The target is a tail assembly chaperone from Microbacteriaceae, possibly just one domain of it: MTTANLVGRNLVLNIDGLEEPFIIVPLAGRRGQALTATFLNIAMGAISPMSMDDALAEAAGPGMYDRVRDELTLHEGESVLLAAFYWQTVLGMDGVNAYLNAGEGLAGAKKALELLILALGISPTQTAPSGVLESLIPKLAPTPPTGRATTTLDKLPAAKRSQPRKPKTGKPAA

The starting design is a 71-residue helical minibinder: SEEERRQLDESFPRLLRLARGRFERTGSEADREFYEEVRRSYERSRESDPEEGKRIYHEAFNAFLDHLLSQ

Co-folded model of the target and the binder:
């Protein structure tokens, strides 16, 4: 279970059973706006200025992103990275709370998106085509190994999936 | 490329629907004028090569967010 608190200007995320919190430093507003654009474009199935994984990495910060990926389970990491991401957008702490209080995962992501739609004053019927909400989340849970996903520009946004262990590297590039 | 053009032709109308939906909900002159501006950006994007069109799209999207957050 992930809990969230504000300490000064930072978001502090705690996971039950871990003593060391994850500390998220706020991005400049211009970057938060870019992450908001990413959130909404991905939710619409439109061209996103960045991949979801790159957005998660920017939102957490590179050191904290790597720590999440190296030290947490997929489930724990998903919760930390998405909470940090929603916090950096226009949603702020309301987005984090909407995500965590709805039970995280897909249910939490749906609540965060509903809150974004409301905060921006746009019509829900204009932003949520069928199946788009799952593209925000399902790829983080049972995802293929995510290592340094920025090395190739294959279809990272929303498309990926589960993997037990990393087997090898024989993937065709092209 | 042609794929980028197709992606633009799918994405820009979604942005247009967002801007129109906001105008329909609020009825404000500012939202109407902004929707018209997004429409003009879409036309410019179609008249441009795909790289420039993509830049126009992202600029229009950022302007939309600025508009929403300033209201």
């Amino acid at each position: 279970m992930t809990t969230a608190n504000l300490v000064g200007r930072n978001l502090v995320l705690n996971i039950d059973g871990l003593e060391e919190p994850f500390i998220i430093v706020p991005l400049a507003g211009r970057r938060g706006q870019a992450l908001t654009a990413t959130f909404l474009n991905i939710a619409m199935g439109a061209i996103s200025p960045m991949s979801m994984d790159d957005a998660l990495a920017e939102a957490a910060g590179p050191g904290m992103y790597d720590r999440v990926r190296d030290e947490l389970t997929l489930h724990e990491g998903e919760s930390v990275l998405l909470a940090a991401f929603y916090w950096q957008t226009v949603l702020g702490m309301d987005g984090v709370n909407a995500y965590l209080n709805a039970g995280e995962g897909l249910a939490g992501a749906k609540k965060a998106l509903e809150l974004l739609i409301l905060a921006l004053g746009i019509s829900p019927t204009q932003t949520a085509p069928s199946g788009v909400l799952e593209s925000l989340i399902p790829k983080l849970a049972p995802t293929p190994p995510t290592g340094r996903a920025t090395t190739t520009l294959d279809k990272l946004p929303a498309a990926k999936r589960s993997q037990p262990r990393k087997p090898k590297t024989g993937k065709p590039a092209a | 490329s042609e794929e980028e053009r197709r992606q633009l032709d799918e994405s820009f109308p979604r942005l247009l629907r967002l801007a129109r939906g906001r105008f329909e909900r609020t009825g404000s002159e500012a939202d109407r004028e902004f929707y018209e501006e997004v429409r003009r950006s879409y036309e410019r994007s179609r008249e441009s090569d795909p790289e420039e069109g993509k830049r126009i799209y992202h600029e229009a999207f950022n302007a939309f967010l600025d508009h929403l957050l300033s209201q």

The site centers on a target helix bearing Gln33, Ala37, Leu40, Asn41 and Met44, the following loop from Gly45 to Pro49, and a second patch around Leu120 to Ile122. The binder meets it with helices 1 and 3. All structures and binding changes described here are computed, and none has been measured.

The first variant combines Leu18Phe, Tyr57Ala and Leu68Lys, and its predicted affinity is far lower than that of the start. No reliable pose emerges. In the starting binder, Leu18 rests against target Met44 and Ile122, Tyr57 hydrogen-bonds to target Asn41, and Leu68 touches target Leu120. Crowding, a lost hydrogen bond and a charge beside a nonpolar patch could each contribute.

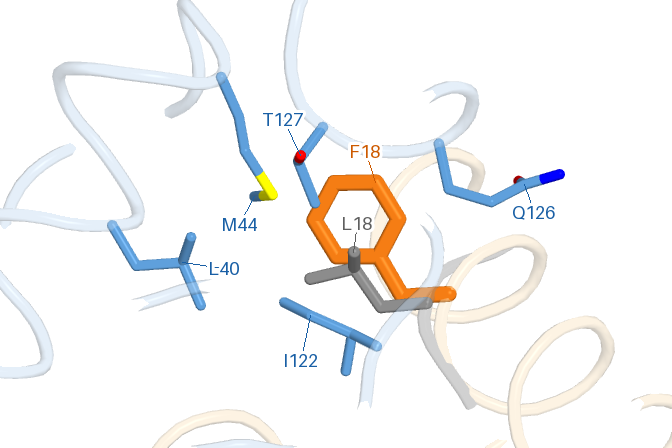
Leu18Phe is overlaid on the earlier pose near target Leu40, Met44 and Ile122, with the old side chain gray, the new one orange and target residues blue. In every panel, a dashed line is a polar contact in that particular model; a bond that most other predictions lack is treated as absent in the text.

Leu16Ala with Asp66Glu is predicted to be strongly beneficial, and the pair becomes the running best. On helix 3, Glu66 keeps the hydrogen bond that aspartate made to target Gln33, and its extra methylene may allow an easier reach. On helix 1, Leu16 had no steady contact, and alanine only grazes target Leu156. The pose also shifts, bringing binder Arg39 against target Ala158, so neither replacement can take sole credit.

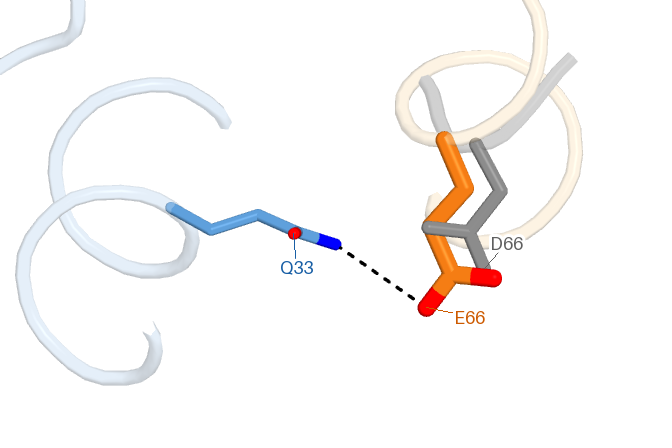
Asp66Glu is shown with target Gln33, the old binder overlaid on the new pose.

Adding Arg14Lys and Glu33Arg gives higher predicted affinity, and both are carried forward. Like arginine, binder Lys14 lies against target Met44 and hydrogen-bonds to the backbone of Met44 and Gly45. Exposed carbonyls at a helix end generally suit either positive side chain. Binder position 33, on helix 2, makes no steady contact before or after, and Arg39 loses its contact. These changes do not explain the gain.

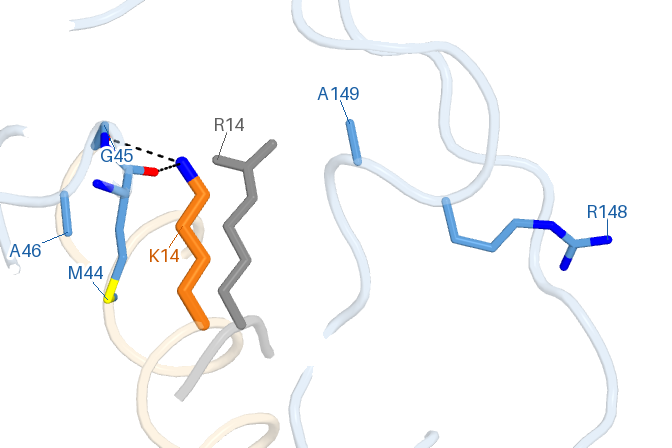
Arg14Lys is shown beside target Met44, Gly45 and Ala46.

Predicted affinity falls sharply with Ser11Tyr, Lys54Thr and Leu69Ala, and the complex cannot be modelled with confidence. Binder Ser11 fits against target Ala46 and Ile47 and hydrogen-bonds to the Ile47 backbone, a close approach that probably leaves little room for a ring. Alanine also removes most of the side chain with which Leu69 meets target Gln33, Val90 and Leu120. Binder Lys54 only brushed target Ile47 in the running best.

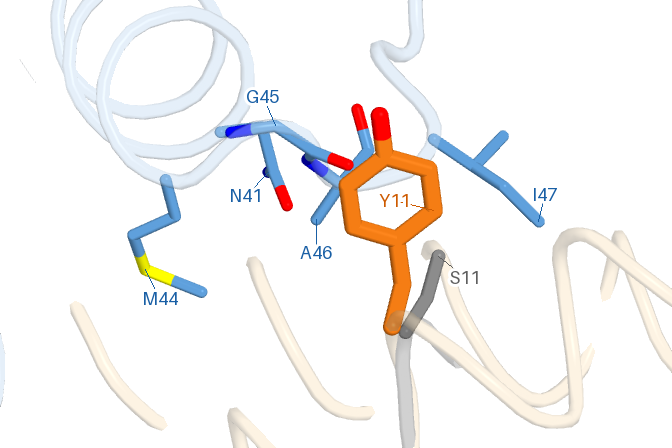
Ser11Tyr is superimposed on the earlier pose beside target Ala46 and Ile47.

Arg17Ala with Arg39Glu is predicted to be neutral and is not kept. Neither binder arginine has a steady partner in the running best. Afterwards Ala17 just grazes target Gln126 and Glu39 remains unengaged, which may explain why giving up these positive charges matters so little.

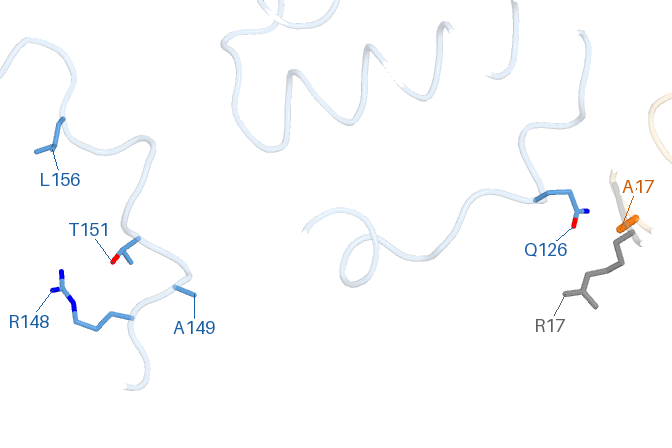
Arg17Ala is shown with target Gln126, Arg148 and Leu156.

The combination of Arg25Asn, Arg46Trp and Asn62Tyr is predicted to be strongly deleterious and yields no trustworthy pose. In the running best, binder Arg25 lies against target Ser123, Arg46 on helix 2 has no steady contact, and Asn62 lightly touches target Gln33. Two large aromatics arrive together and might disturb the binder's fold or its approach, but the cause cannot be singled out.

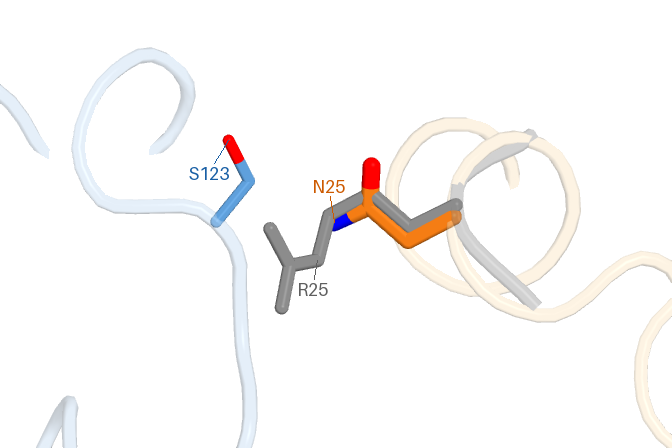
Arg25Asn is overlaid on the earlier pose next to target Ser123.

Pairing Arg39Glu with Tyr42Phe leaves predicted affinity about the same, so the running best stands. Both positions lie on helix 2 and lack steady target contacts in either form. Arg39Glu has now appeared in two neutral variants, suggesting that the charge there is unimportant.

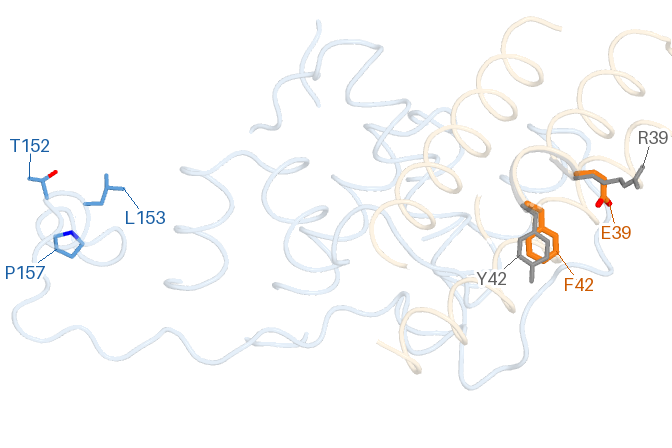
Arg39Glu and Tyr42Phe are shown with target Thr152, Leu153 and Pro157.

Phe61Trp and Leu68Phe together give much lower predicted affinity. Binder Phe61 sits against target Ala37, Leu40, Asn41 and Met44. Tryptophan adds a hydrogen bond to Asn41 but loses Ala37. Where Leu68 met target Leu120 and Ile122, phenylalanine scarcely reaches Leu120. The pose shifts, breaking the hydrogen bonds from binder Arg22 to the target Gly121 backbone and from Glu66 to target Gln33. The larger rings seem to keep helix 3 from seating as before, at a cost the new bond does not repay.

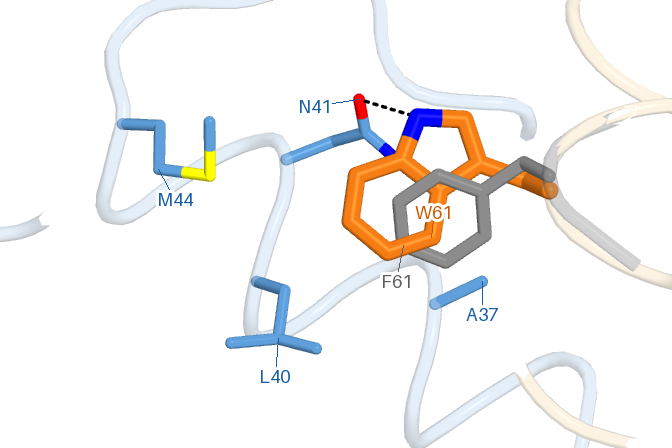
Phe61Trp is shown among target Ala37, Leu40, Asn41 and Met44, with the old binder overlaid on the new pose.

With Arg39His, Lys54Tyr and Phe61Val, predicted affinity is again far lower, and no dependable pose is found. Valine is too short to cover the target surface from Ala37 to Met44 as Phe61 does, and its branching suits helices poorly. Together with the tryptophan variant, this suggests a preferred size at binder position 61. The tyrosine introduced near target Ile47 could also contribute, while position 39 had no contact to lose.

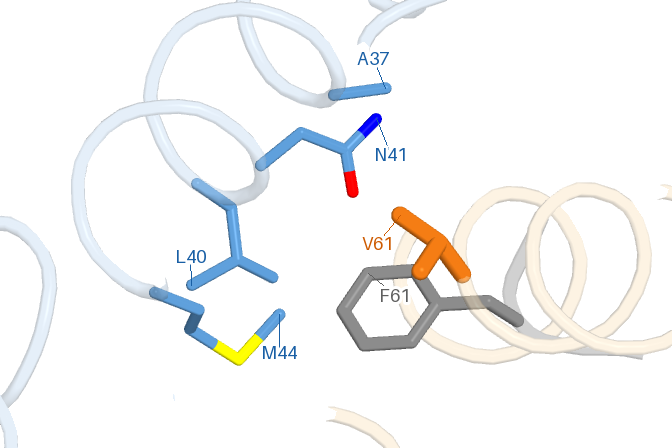
Phe61Val is shown against target Ala37, Leu40, Asn41 and Met44.

Pro13Phe, Leu18Tyr and Arg39Phe are jointly predicted to be deleterious. Neither new phenylalanine finds a steady partner. Binder Tyr18 keeps leucine's contact with target Met44 and trades Thr127 for Ile122. As the pose moves, binder Glu24 gains a hydrogen bond to target Thr125, but Ser11 loses its packing on target Ile47, as does Tyr57 on target Asn41. Both variants with a ring at position 18 have fared poorly, hinting that leucine fits better, though neither tests this alone.

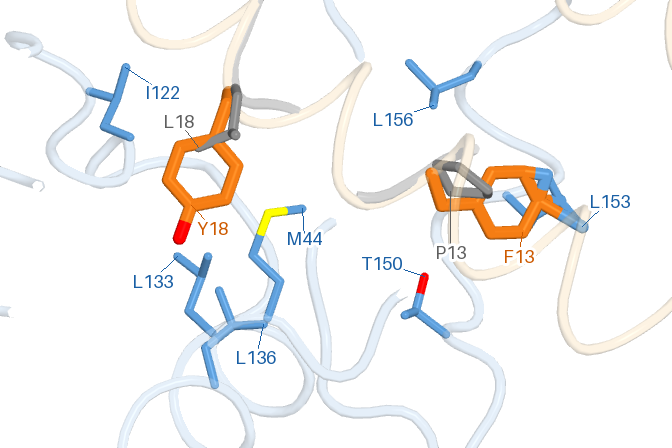
Leu18Tyr and Pro13Phe are shown with target Met44, Ile122 and Leu136, the old binder superimposed on the new pose.

Tyr57His with Leu69Met brings a large drop in predicted affinity and leaves the pose unresolved. Binder Tyr57 both hydrogen-bonds to target Asn41 and leans on target Ile47, and the shorter histidine may be unable to do both. Methionine keeps position 69 nonpolar but is more flexible than the leucine that meets target Val90 and Leu120. Either change could be responsible.

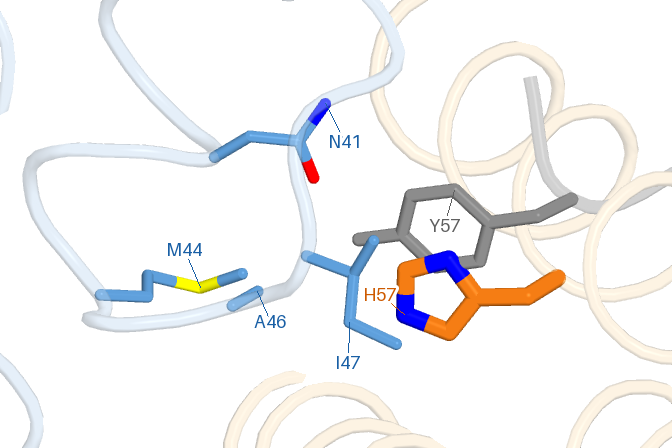
Tyr57His is shown near target Asn41, Met44 and Ile47.

Predicted affinity is higher with Arg25Asn, Ser45Ala and Leu68Val, which form the new running best. Where arginine touched target Ser123, the compact Asn25 fits against target Gly121 and hydrogen-bonds to its backbone. Val68 keeps target Leu120 but gives up Ile122. Binder Ala45 makes no steady contact, like the serine before it, though it may stabilize helix 2. In the shifted pose, binder Lys14 and Arg17 gain contact with target Leu136, while Arg22 loses its bond to Gly121 and Leu65 leaves Leu120. Arg25Asn also appeared in a strongly deleterious variant, so that loss probably came from its companions.

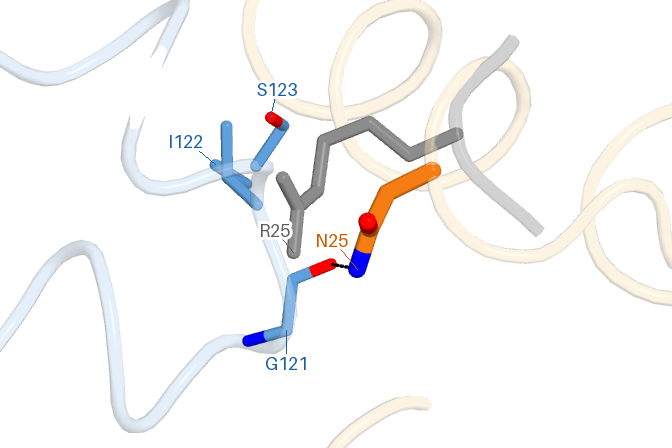
Arg25Asn is shown with target Gly121, Ile122 and Ser123, the old binder overlaid on the new pose.

Leu8Val with His58Asn is predicted to be highly deleterious. Binder Leu8 touches target Ile47, and His58 spans target Ile47, Ser48 and Pro49. Neither smaller side chain holds a steady contact. The pose shifts, and more distant interactions go too, including the bond from binder Glu66 to target Gln33. Gripping this loop from both helices appears to help position the whole binder.

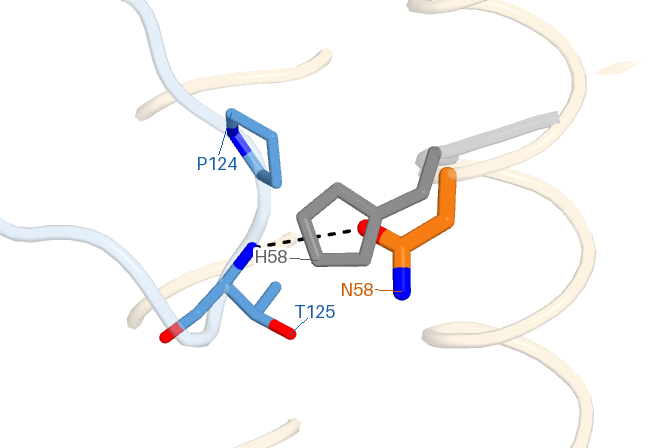
His58Asn is shown with target Pro124 and Thr125, the old binder superimposed on the new pose.

Asn25Gln and Lys54Gly lower predicted affinity substantially, and the binder adopts a different pose. Binder Asn25 bonded to target Gly121, whereas Gln25 ends up by target Gly45 and Ala46. Lys54 rested on target Ile47, whereas Gly54 just brushes target Gln126. Glycine removes that packing and tends to weaken helices, and the longer amide may miss the backbone bond, but their effects cannot be separated.

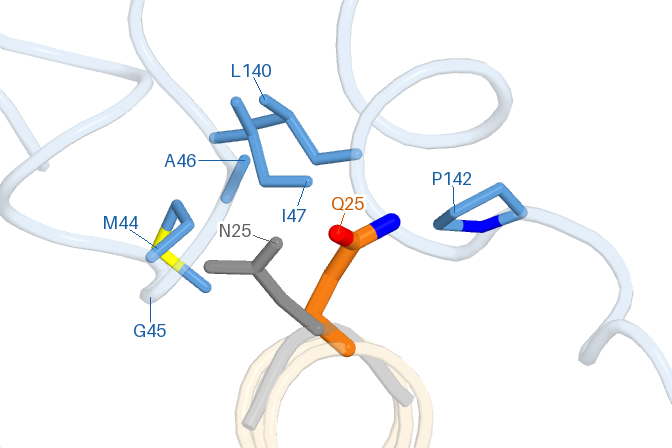
Asn25Gln is shown near target Gly45, Ala46 and Ile47, with the old binder overlaid on the new pose.

Gln7Arg, Glu37Arg and Asp49Pro are predicted to be neutral as a group and are not retained. Binder Arg7 touches target Ile47 as glutamine did, plausibly through the nonpolar stem they share. Binder positions 37, on helix 2, and 49, in a loop, have no steady target contact before or after.

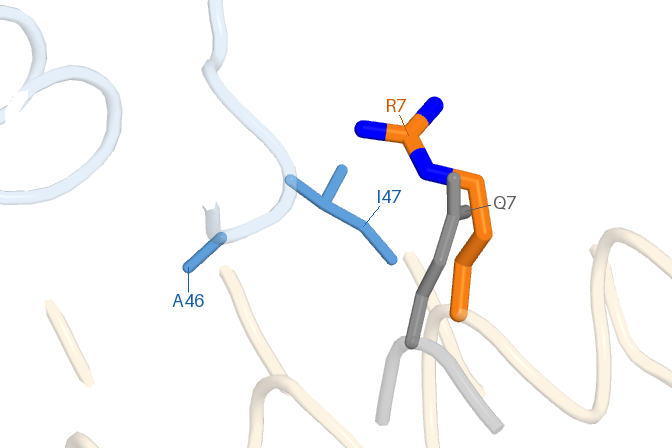
Gln7Arg is shown beside target Ala46 and Ile47.

The best design overall carries Arg14Lys, Leu16Ala, Arg25Asn, Glu33Arg, Ser45Ala, Asp66Glu and Leu68Val. Its predicted affinity is far higher than that of the start, and its interface is modelled with confidence: SEEERRQLDESFPKLARLARGRFENTGSEADRRFYEEVRRSYERARESDPEEGKRIYHEAFNAFLEHVLSQ

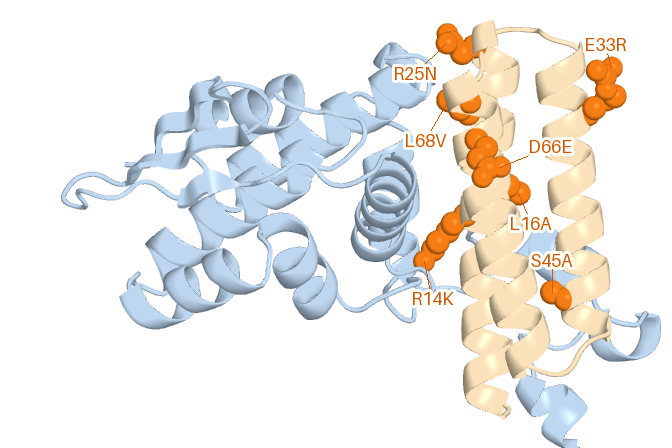
The final complex has the target in pale blue and the binder in pale orange, with side chains that differ from the start as orange spheres.

For this target, the predictions favor a closely fitted nonpolar center, with binder Phe61 over target Ala37, Leu40, Asn41 and Met44, flanked by Leu18 and Leu65. They favor surrounding target Ile47 with binder Leu8, a small Ser11, Lys54, His58 and Tyr57, which also bonds to target Asn41. At the other end, they favor modest aliphatic side chains, with binder Val68 on target Leu120 and Leu69 on target Val90. Polar groups complete the interface: binder Lys14 and Asn25 bond to the target backbone at Met44 and Gly121, and Glu66 bonds to target Gln33.

The predictions disfavor new rings at binder positions 11, 18 and 68, resizing Phe61, and trimming the side chains around target Ile47, while positions 7 and 39 seem tolerant of changes in charge. Because every variant combines replacements, these preferences for individual positions remain inferences.